Changes to a minibinder against Proteus antibiotic biosynthesis monooxygenase

The target was antibiotic biosynthesis monooxygenase from Proteus.

Target sequence: MIKVIAEDFIKSGSIETVLPLYQELVKASQQEALCISYDLFVDEKDPGHFIFIESWPNKEALDIHCNSEHFRRIIPMIKQYTKAESKITLVNSVFDKNID

Starting binder sequence: SAIADALRRFYPSVIPAVAPAKSPRERYDYLVVAIKEFGALLKKLPPGPERDEMRDQYQSLIALKEKAERQMQ

Folding the sequences together gives this model.
């Protein structure tokens, strides 16, 4: 399982504009057969700091997502409203959470 | 180990089996079988990092099955 932390930094005047784009992206991504989970959060201290927390079975599933119609269409639309480059971090669990 | 190598080869075969062209029912039916076969081999691994890696893959299969099941509703 691959977990992805993806951070977007949206211009303060553009938040209302990006919300429907994010909603469509999240809904379509959650419908992908290989998507384990795909959720969007906002930083409590910065309403323009959006944080995706995603889970995929492997890199191939993530590559399929990045080449999907909804990703290729919606991500460029969002980018015109960003104030900084997105930050993508692929993470692994530090501890095995299954003790039995 | 030979068991872990078999599991590592098995796990990527899930990708074409759950491709977008497959219905939720077809994905569910495949995953039920895949989970049973994967779980049987997983039980043969001794405790340790290799079994932990394969257990993580096993949990991914279960998560995909539960999703397919919800989509059948």
């Amino acid at each position: 399982m691959i977990k992805v932390i993806a951070e977007d930094f949206i211009k303060s005047g553009s938040i209302e504009t990006v919300l429907p784009l994010y909603q469509e992206l999240v809904k379509a991504s959650q419908q992908e057969a290989l998507c384990i989970s795909y959720d969007l959060f906002v930083d409590e201290k910065d309403p323009g700091h959006f944080i995706f927390i995603e889970s995929w079975p492997n890199k191939e599933a993530l590559d399929i997502h990045c080449n999907s119609e909804h990703f290729r269409r919606i991500i460029p639309m969002i980018k015109q409203y960003t104030k900084a480059e997105s930050k993508i971090t692929l993470v692994n669990s530090v501890f095995d959470k299954n003790i039995d | 180990s030979a068991i872990a190598d078999a599991l590592r080869r098995f796990y990527p075969s899930v990708i074409p089996a759950v491709a977008p062209a497959k219905s939720p029912r077809e994905r569910y039916d495949y995953l039920v079988v895949a989970i049973k076969e994967f779980g049987a081999l997983l039980k043969k691994l001794p405790p340790g990092p290799e079994r932990d890696e394969m257990r993580d893959q096993y949990q991914s299969l279960i998560a995909l099955k539960e999703k397919a099941e919800r989509q059948m509703q």

All structures and effects described here were computed, and none was checked by experiment.

The first variant combined I15V+Q59R. Binder I15, in helix 1, lay against target L34, N58 and E60, while Q59, in helix 3, hydrogen-bonded to target N98. Predicted affinity was essentially unchanged, and the starting design was retained. The shorter valine still reached target L34 and E60, while arginine gave up the hydrogen bond and only grazed target M1, D96 and I99, suggesting that this bond was dispensable.

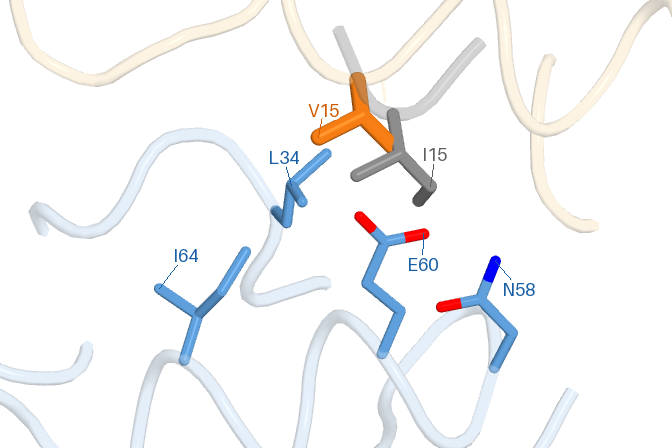
I15V is shown with the old side chain in gray, the new one in orange, and target L34, N58, E60 and I64 in blue. Each close-up shows one of several predicted models, with close polar atoms joined by dashes; a bond that most other predictions lack is treated as absent in the text.

R55K replaced a helix 3 arginine that only brushed target N98. Predicted binding stayed level, and the change was not kept. Lysine found no lasting partner, so little appeared to be lost or gained.

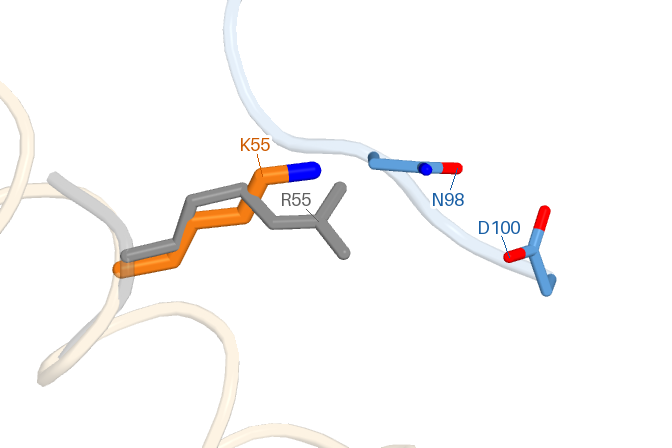
R55K is shown beside target N98 and D100.

V18M+R27Y+D56E+L64V spanned all three helices. Binder V18 had touched target L34, R27 had touched target A33, D56 had hydrogen-bonded to the target M1 backbone, and L64 had nestled among target L34, I36 and P57. The variant was predicted to bind worse and was dropped. It could not be placed reliably on the target. Valine may have underfilled the hydrophobic patch, but no single change could be blamed.

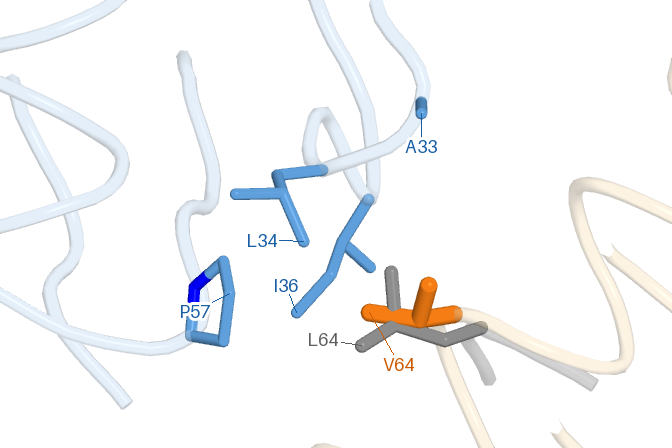
L64V is shown with target A33, L34, I36 and P57.

In helix 3, D52K+L64W reversed a negative charge close to target D96 and enlarged the leucine facing target L34, I36 and P57. Predicted affinity fell, and neither change was kept. The binding arrangement became uncertain, possibly because the bulk of tryptophan outweighed any relief of charge repulsion.

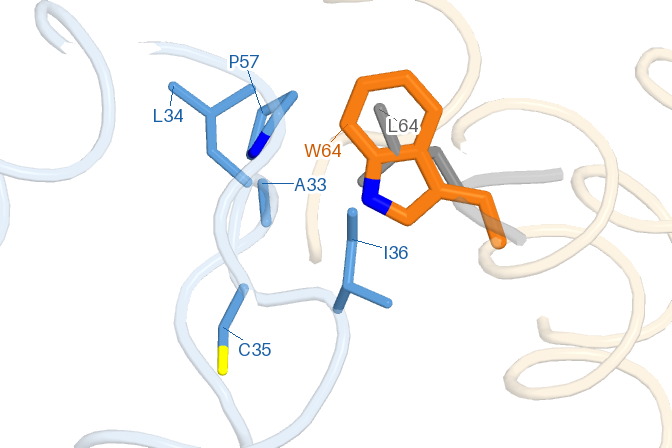
L64W is shown with target A33, L34, C35, I36 and P57.

R55V+D56P+K67R+Q71M also lay within helix 3. Binder R55 had grazed target N98, and the others had formed hydrogen bonds: D56 to the target M1 backbone, K67 to the backbone of target Q30, E32 and C35, and Q71 to target Q31. The set was predicted to diminish binding and was discarded. No dependable complex emerged. Proline may have distorted the helix, and methionine cannot reproduce glutamine's hydrogen bonding, but these effects were not separated.

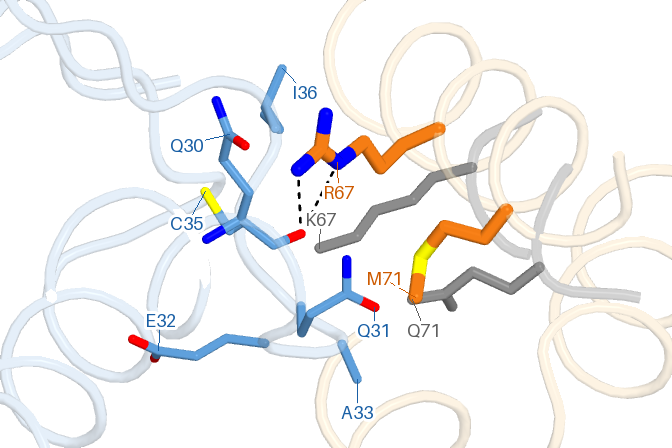
K67R and Q71M are shown with target Q30, Q31, E32, A33, C35 and I36.

S60M lengthened a helix 3 serine that lightly touched target M1, I36 and P57. Predicted affinity fell sharply, so serine stayed. The binder had no well-defined position on the target, suggesting that the gap here was too narrow for methionine.

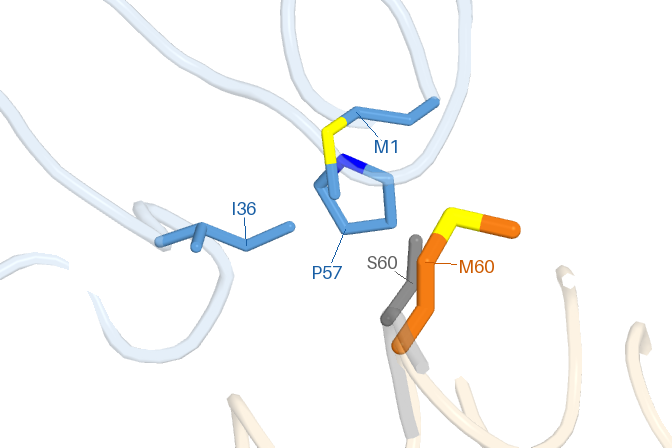
S60M is shown facing target M1, I36 and P57.

Y11R+R27M+D56Q+K67Y replaced the helix 2 arginine touching target A33, along with residues that hydrogen-bonded to the target backbone: Y11 at P57, D56 at M1, and K67 at Q30, E32 and C35. This variant was predicted to bind far worse and was rejected. Its placement was unreliable. Disruption of the backbone hydrogen bonds was a plausible cause, although each change's share remained unknown.

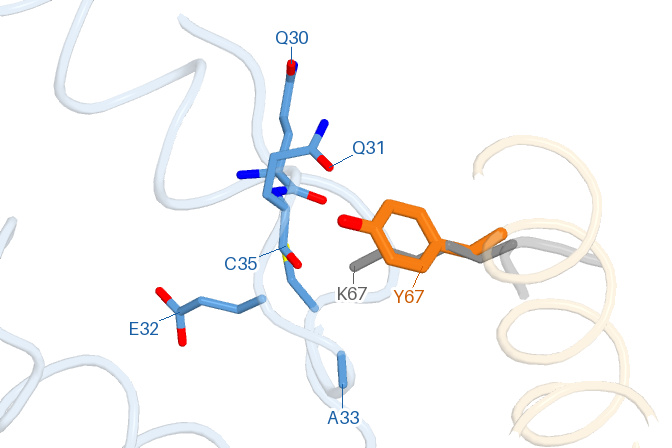
K67Y, overlaid on the earlier design's pose, is shown with target Q30, Q31, E32, A33 and C35.

L64R put a charge in place of the helix 3 leucine resting on target L34, I36 and P57. It was predicted to diminish binding greatly, leaving the starting sequence as the best design so far. No convincing bound structure was obtained, probably because burying arginine against nonpolar side chains is costly.

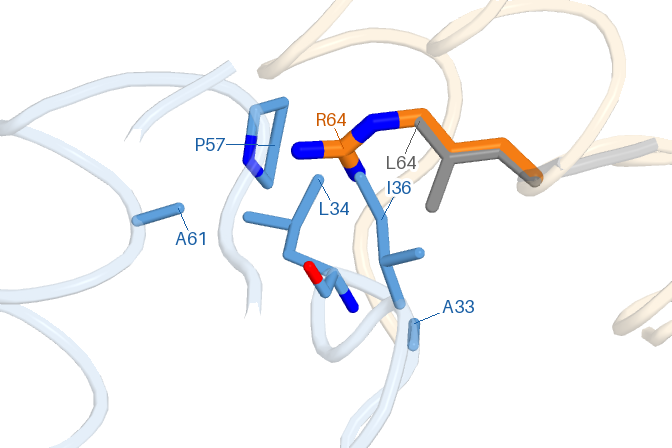
L64R, overlaid on the earlier design's pose, is shown with target A33, L34, I36, P57 and A61.

A19L+S60A changed a helix 1 alanine with no stable target contact and the helix 3 serine that skimmed target M1, I36 and P57. Predicted affinity rose, making this the best design so far. Binder L19 now met target L34, as did neighboring P20, while A60 settled against target M1 and P57 and Q71 hydrogen-bonded to the target Q30 backbone. Binder Y11, I15 and V18 lost their packing against target P57, E60 and L34, respectively. Added hydrophobic coverage at position 19, a snug nonpolar fit at position 60, or both could explain the gain.

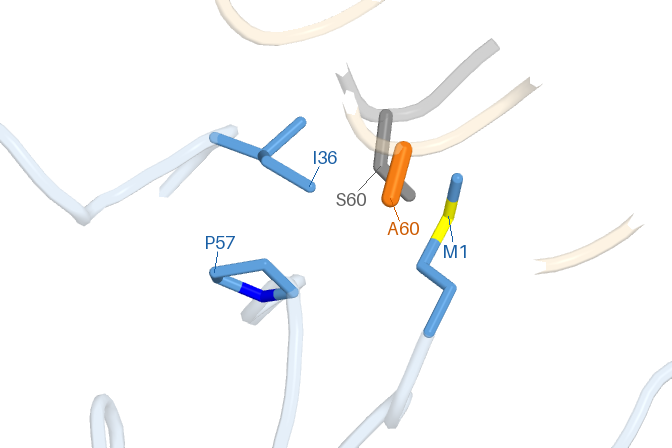
S60A is shown facing target M1, I36 and P57.

On this new background, D56S shortened the helix 3 aspartate that hydrogen-bonded to the target M1 backbone. The variant was predicted to bind worse, and aspartate was retained. Serine scarcely reached M1, and binder Q71 lost its bond to target Q30, although Y11 regained packing against target P57. Serine was probably too short to secure the target's N terminus.

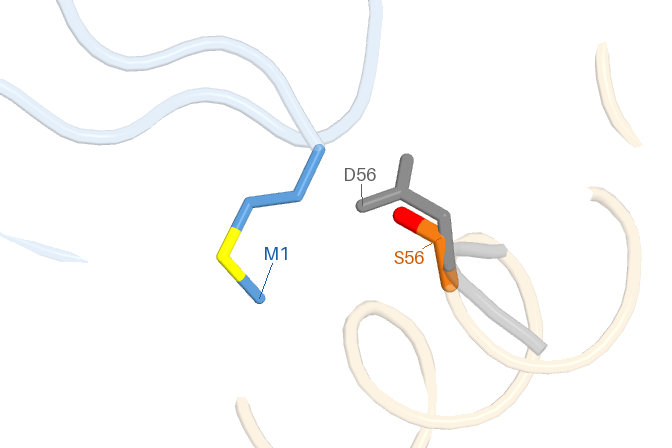
D56S is shown next to target M1.

L64W was then tested alone, replacing the leucine that still contacted target L34, I36 and P57. Predicted affinity fell steeply, and the change was discarded. The complex could not be modelled with confidence. Because tryptophan is also hydrophobic, the loss pointed to a limit on size or shape at this position.

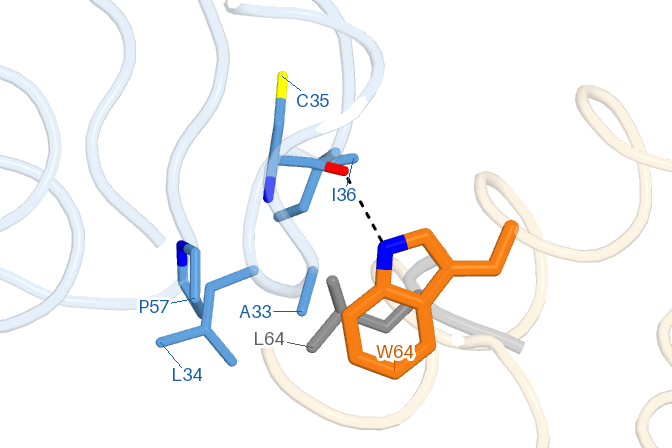
L64W is shown among target A33, L34, C35, I36 and P57.

Y11F removed the hydroxyl from a helix 1 tyrosine that hydrogen-bonded to the target P57 backbone and leaned on target N58. The change was predicted to boost binding and was carried forward. Phenylalanine lay against P57 itself, and nearby contacts shifted: binder P16 met target L34, while L19 and P20 moved from target L34 to A33. Seating the ring on the nonpolar proline was apparently worth more than the hydrogen bond.

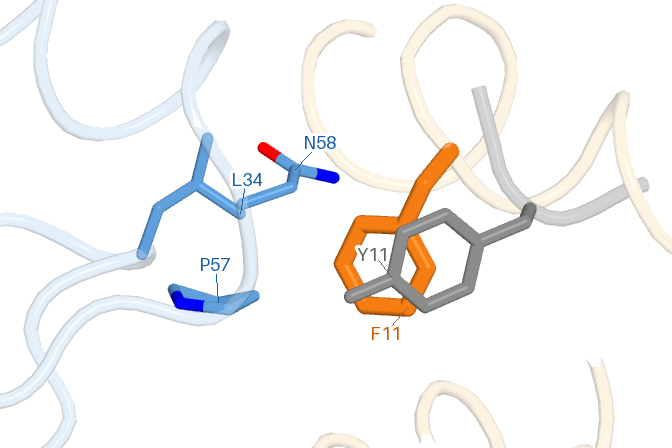
Y11F is shown with target L34, P57 and N58, with the old binder overlaid on the new pose.

R55K was tried again, now that this helix 3 arginine rested against target N98 and D100. Predicted affinity held steady, so the best design so far stood. Lysine touched target I99 and formed a salt bridge with D100, which seemed an even trade of contacts along the target's C-terminal loop.

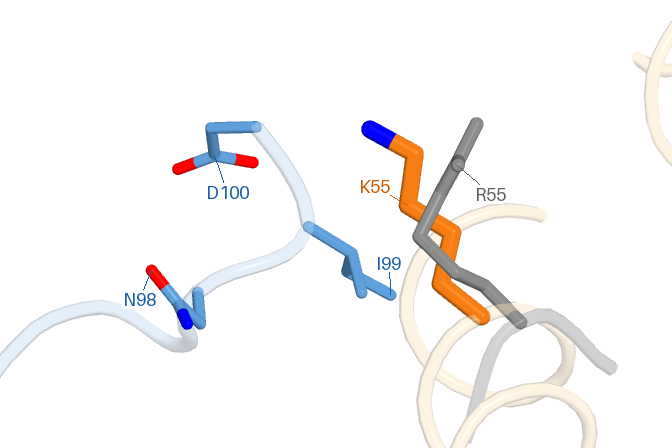
R55K is shown beside target N98, I99 and D100.

P16A+I35T+R55K+A63L followed. Binder P16 in helix 1 had touched target L34, and I35 in helix 2 had no stable target contact. In helix 3, R55 had met target N98 and D100, and A63 had met target I36. The variant was predicted to bind better and became the best design so far. Binder L63 covered both target M1 and I36, K55 touched target I99, and neither A16 nor T35 held a target contact. Binder I15 gained target P57 and V18 gained target A33 and L34, while L19 and P20 left A33. Leucine's wider reach or the removal of a helix 1 proline may have helped, but only R55K had been tested alone, with no clear effect.

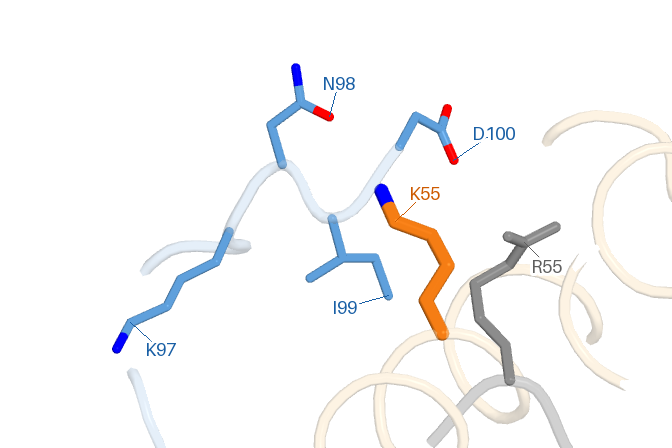
R55K is shown with target K97, N98, I99 and D100.

L64R was repeated in this design, where the leucine again sat on target L34, I36 and P57. The variant was predicted to bind much worse and was dropped. As before, it had no reliable bound position, suggesting that the surrounding changes had not made the patch more tolerant of a long, charged side chain.

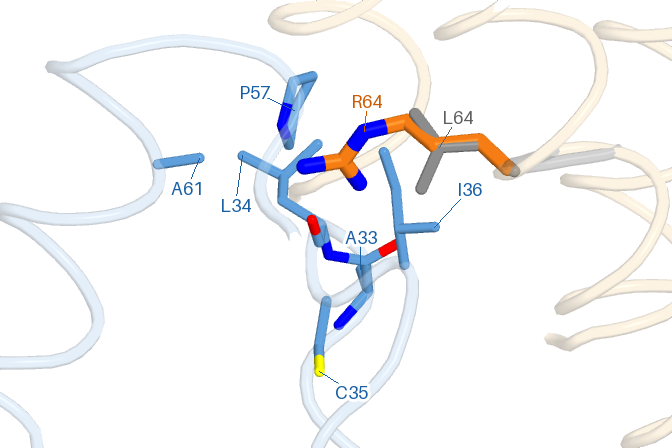
L64R, overlaid on the earlier design's pose, is shown with target A33, L34, C35, I36, P57 and A61.

Q59R+I62V altered helix 3, where Q59 now touched target M1 and I62 had no regular target partner. Predicted binding was about the same, and the pair was not adopted. Arginine preserved the M1 contact and valine made none, consistent with either long side chain being adequate at position 59.

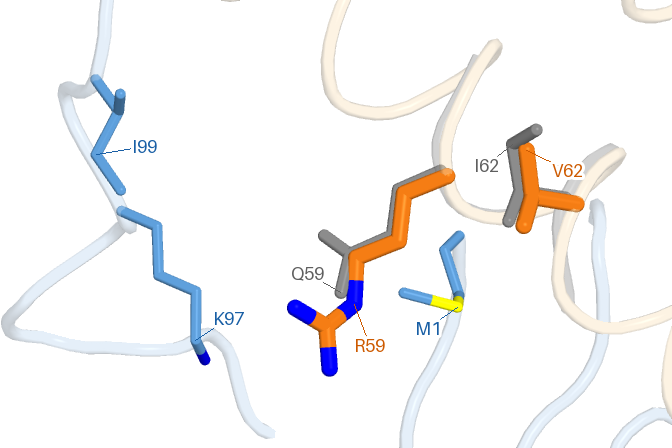
Q59R and I62V are shown with target M1, K97 and I99.

A34E introduced a charge at a binder helix 2 alanine that had no persistent contact with the target. Predicted affinity fell by a large margin, and alanine was kept. Glutamate did not engage the target either, yet binder V18 lost target A33 and L34, and L19 lost target I64. The effect was presumably indirect, with the larger, charged residue perhaps disturbing how helix 2 supported helix 1.

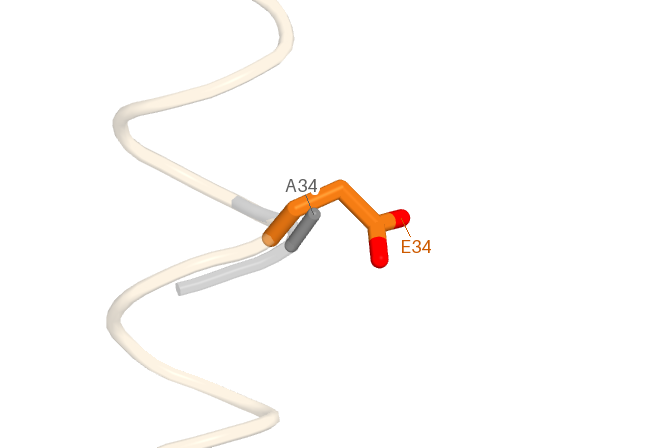
A34E is shown on the binder, with no target residue near enough to be drawn.

G39R+Q59R placed arginines at a helix 2 glycine without stable target contacts and at the helix 3 glutamine touching target M1. Together they were predicted to diminish binding and were not kept. Binder R39 found no target partner, and R59 still touched M1. Elsewhere, binder I15 shifted from target P57 to E60, R51 lost a salt bridge with target D100, and Q71 lost its bond to the target Q30 backbone. Since Q59R had appeared in two neutral variants, an indirect effect of G39R seemed likelier, though it was not tested alone.

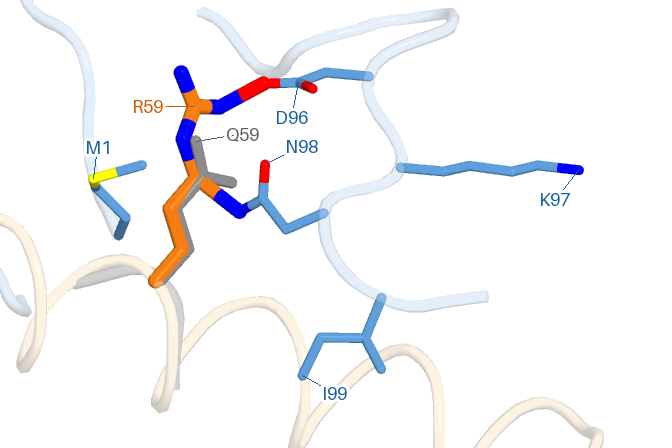
Q59R is shown with target M1, D96, K97, N98 and I99.

The best design overall carried Y11F+P16A+A19L+I35T+R55K+S60A+A63L. It was predicted to bind far better than the starting design, and its interface was modelled with confidence.

Final binder sequence: SAIADALRRFFPSVIAAVLPAKSPRERYDYLVVATKEFGALLKKLPPGPERDEMKDQYQALILLKEKAERQMQ

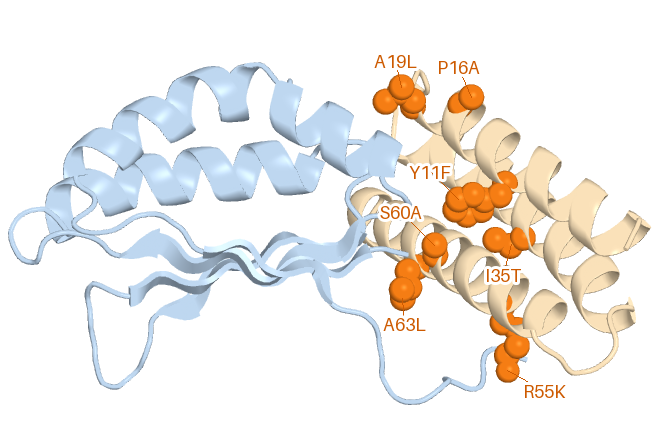
The whole final complex is shown with the target in pale blue, the binder in pale orange, and side chains that differ from the start as orange spheres.

Overall, the predictions favored close-fitting nonpolar side chains over target M1, A33, L34, I36 and P57. On binder helix 3, this meant leucine at position 64, with a small alanine at 60 and leucine at 63, although the latter two arrived alongside other changes. On helix 1, phenylalanine was preferred to tyrosine at position 11, and I15, V18 and L19 completed the hydrophobic surface. The favored design also kept polar side chains able to reach the target backbone: D56 at target M1, K67 at target Q30, E32 and C35, and Q71 at target Q30. Binder R51 paired with target D100, while position 55 accepted arginine or lysine and position 59 appeared to accept glutamine or arginine. The predictions argued against tryptophan or arginine at binder position 64, methionine at 60, shortening D56 to serine, and glutamate at 34, where a change was costly even without touching the target.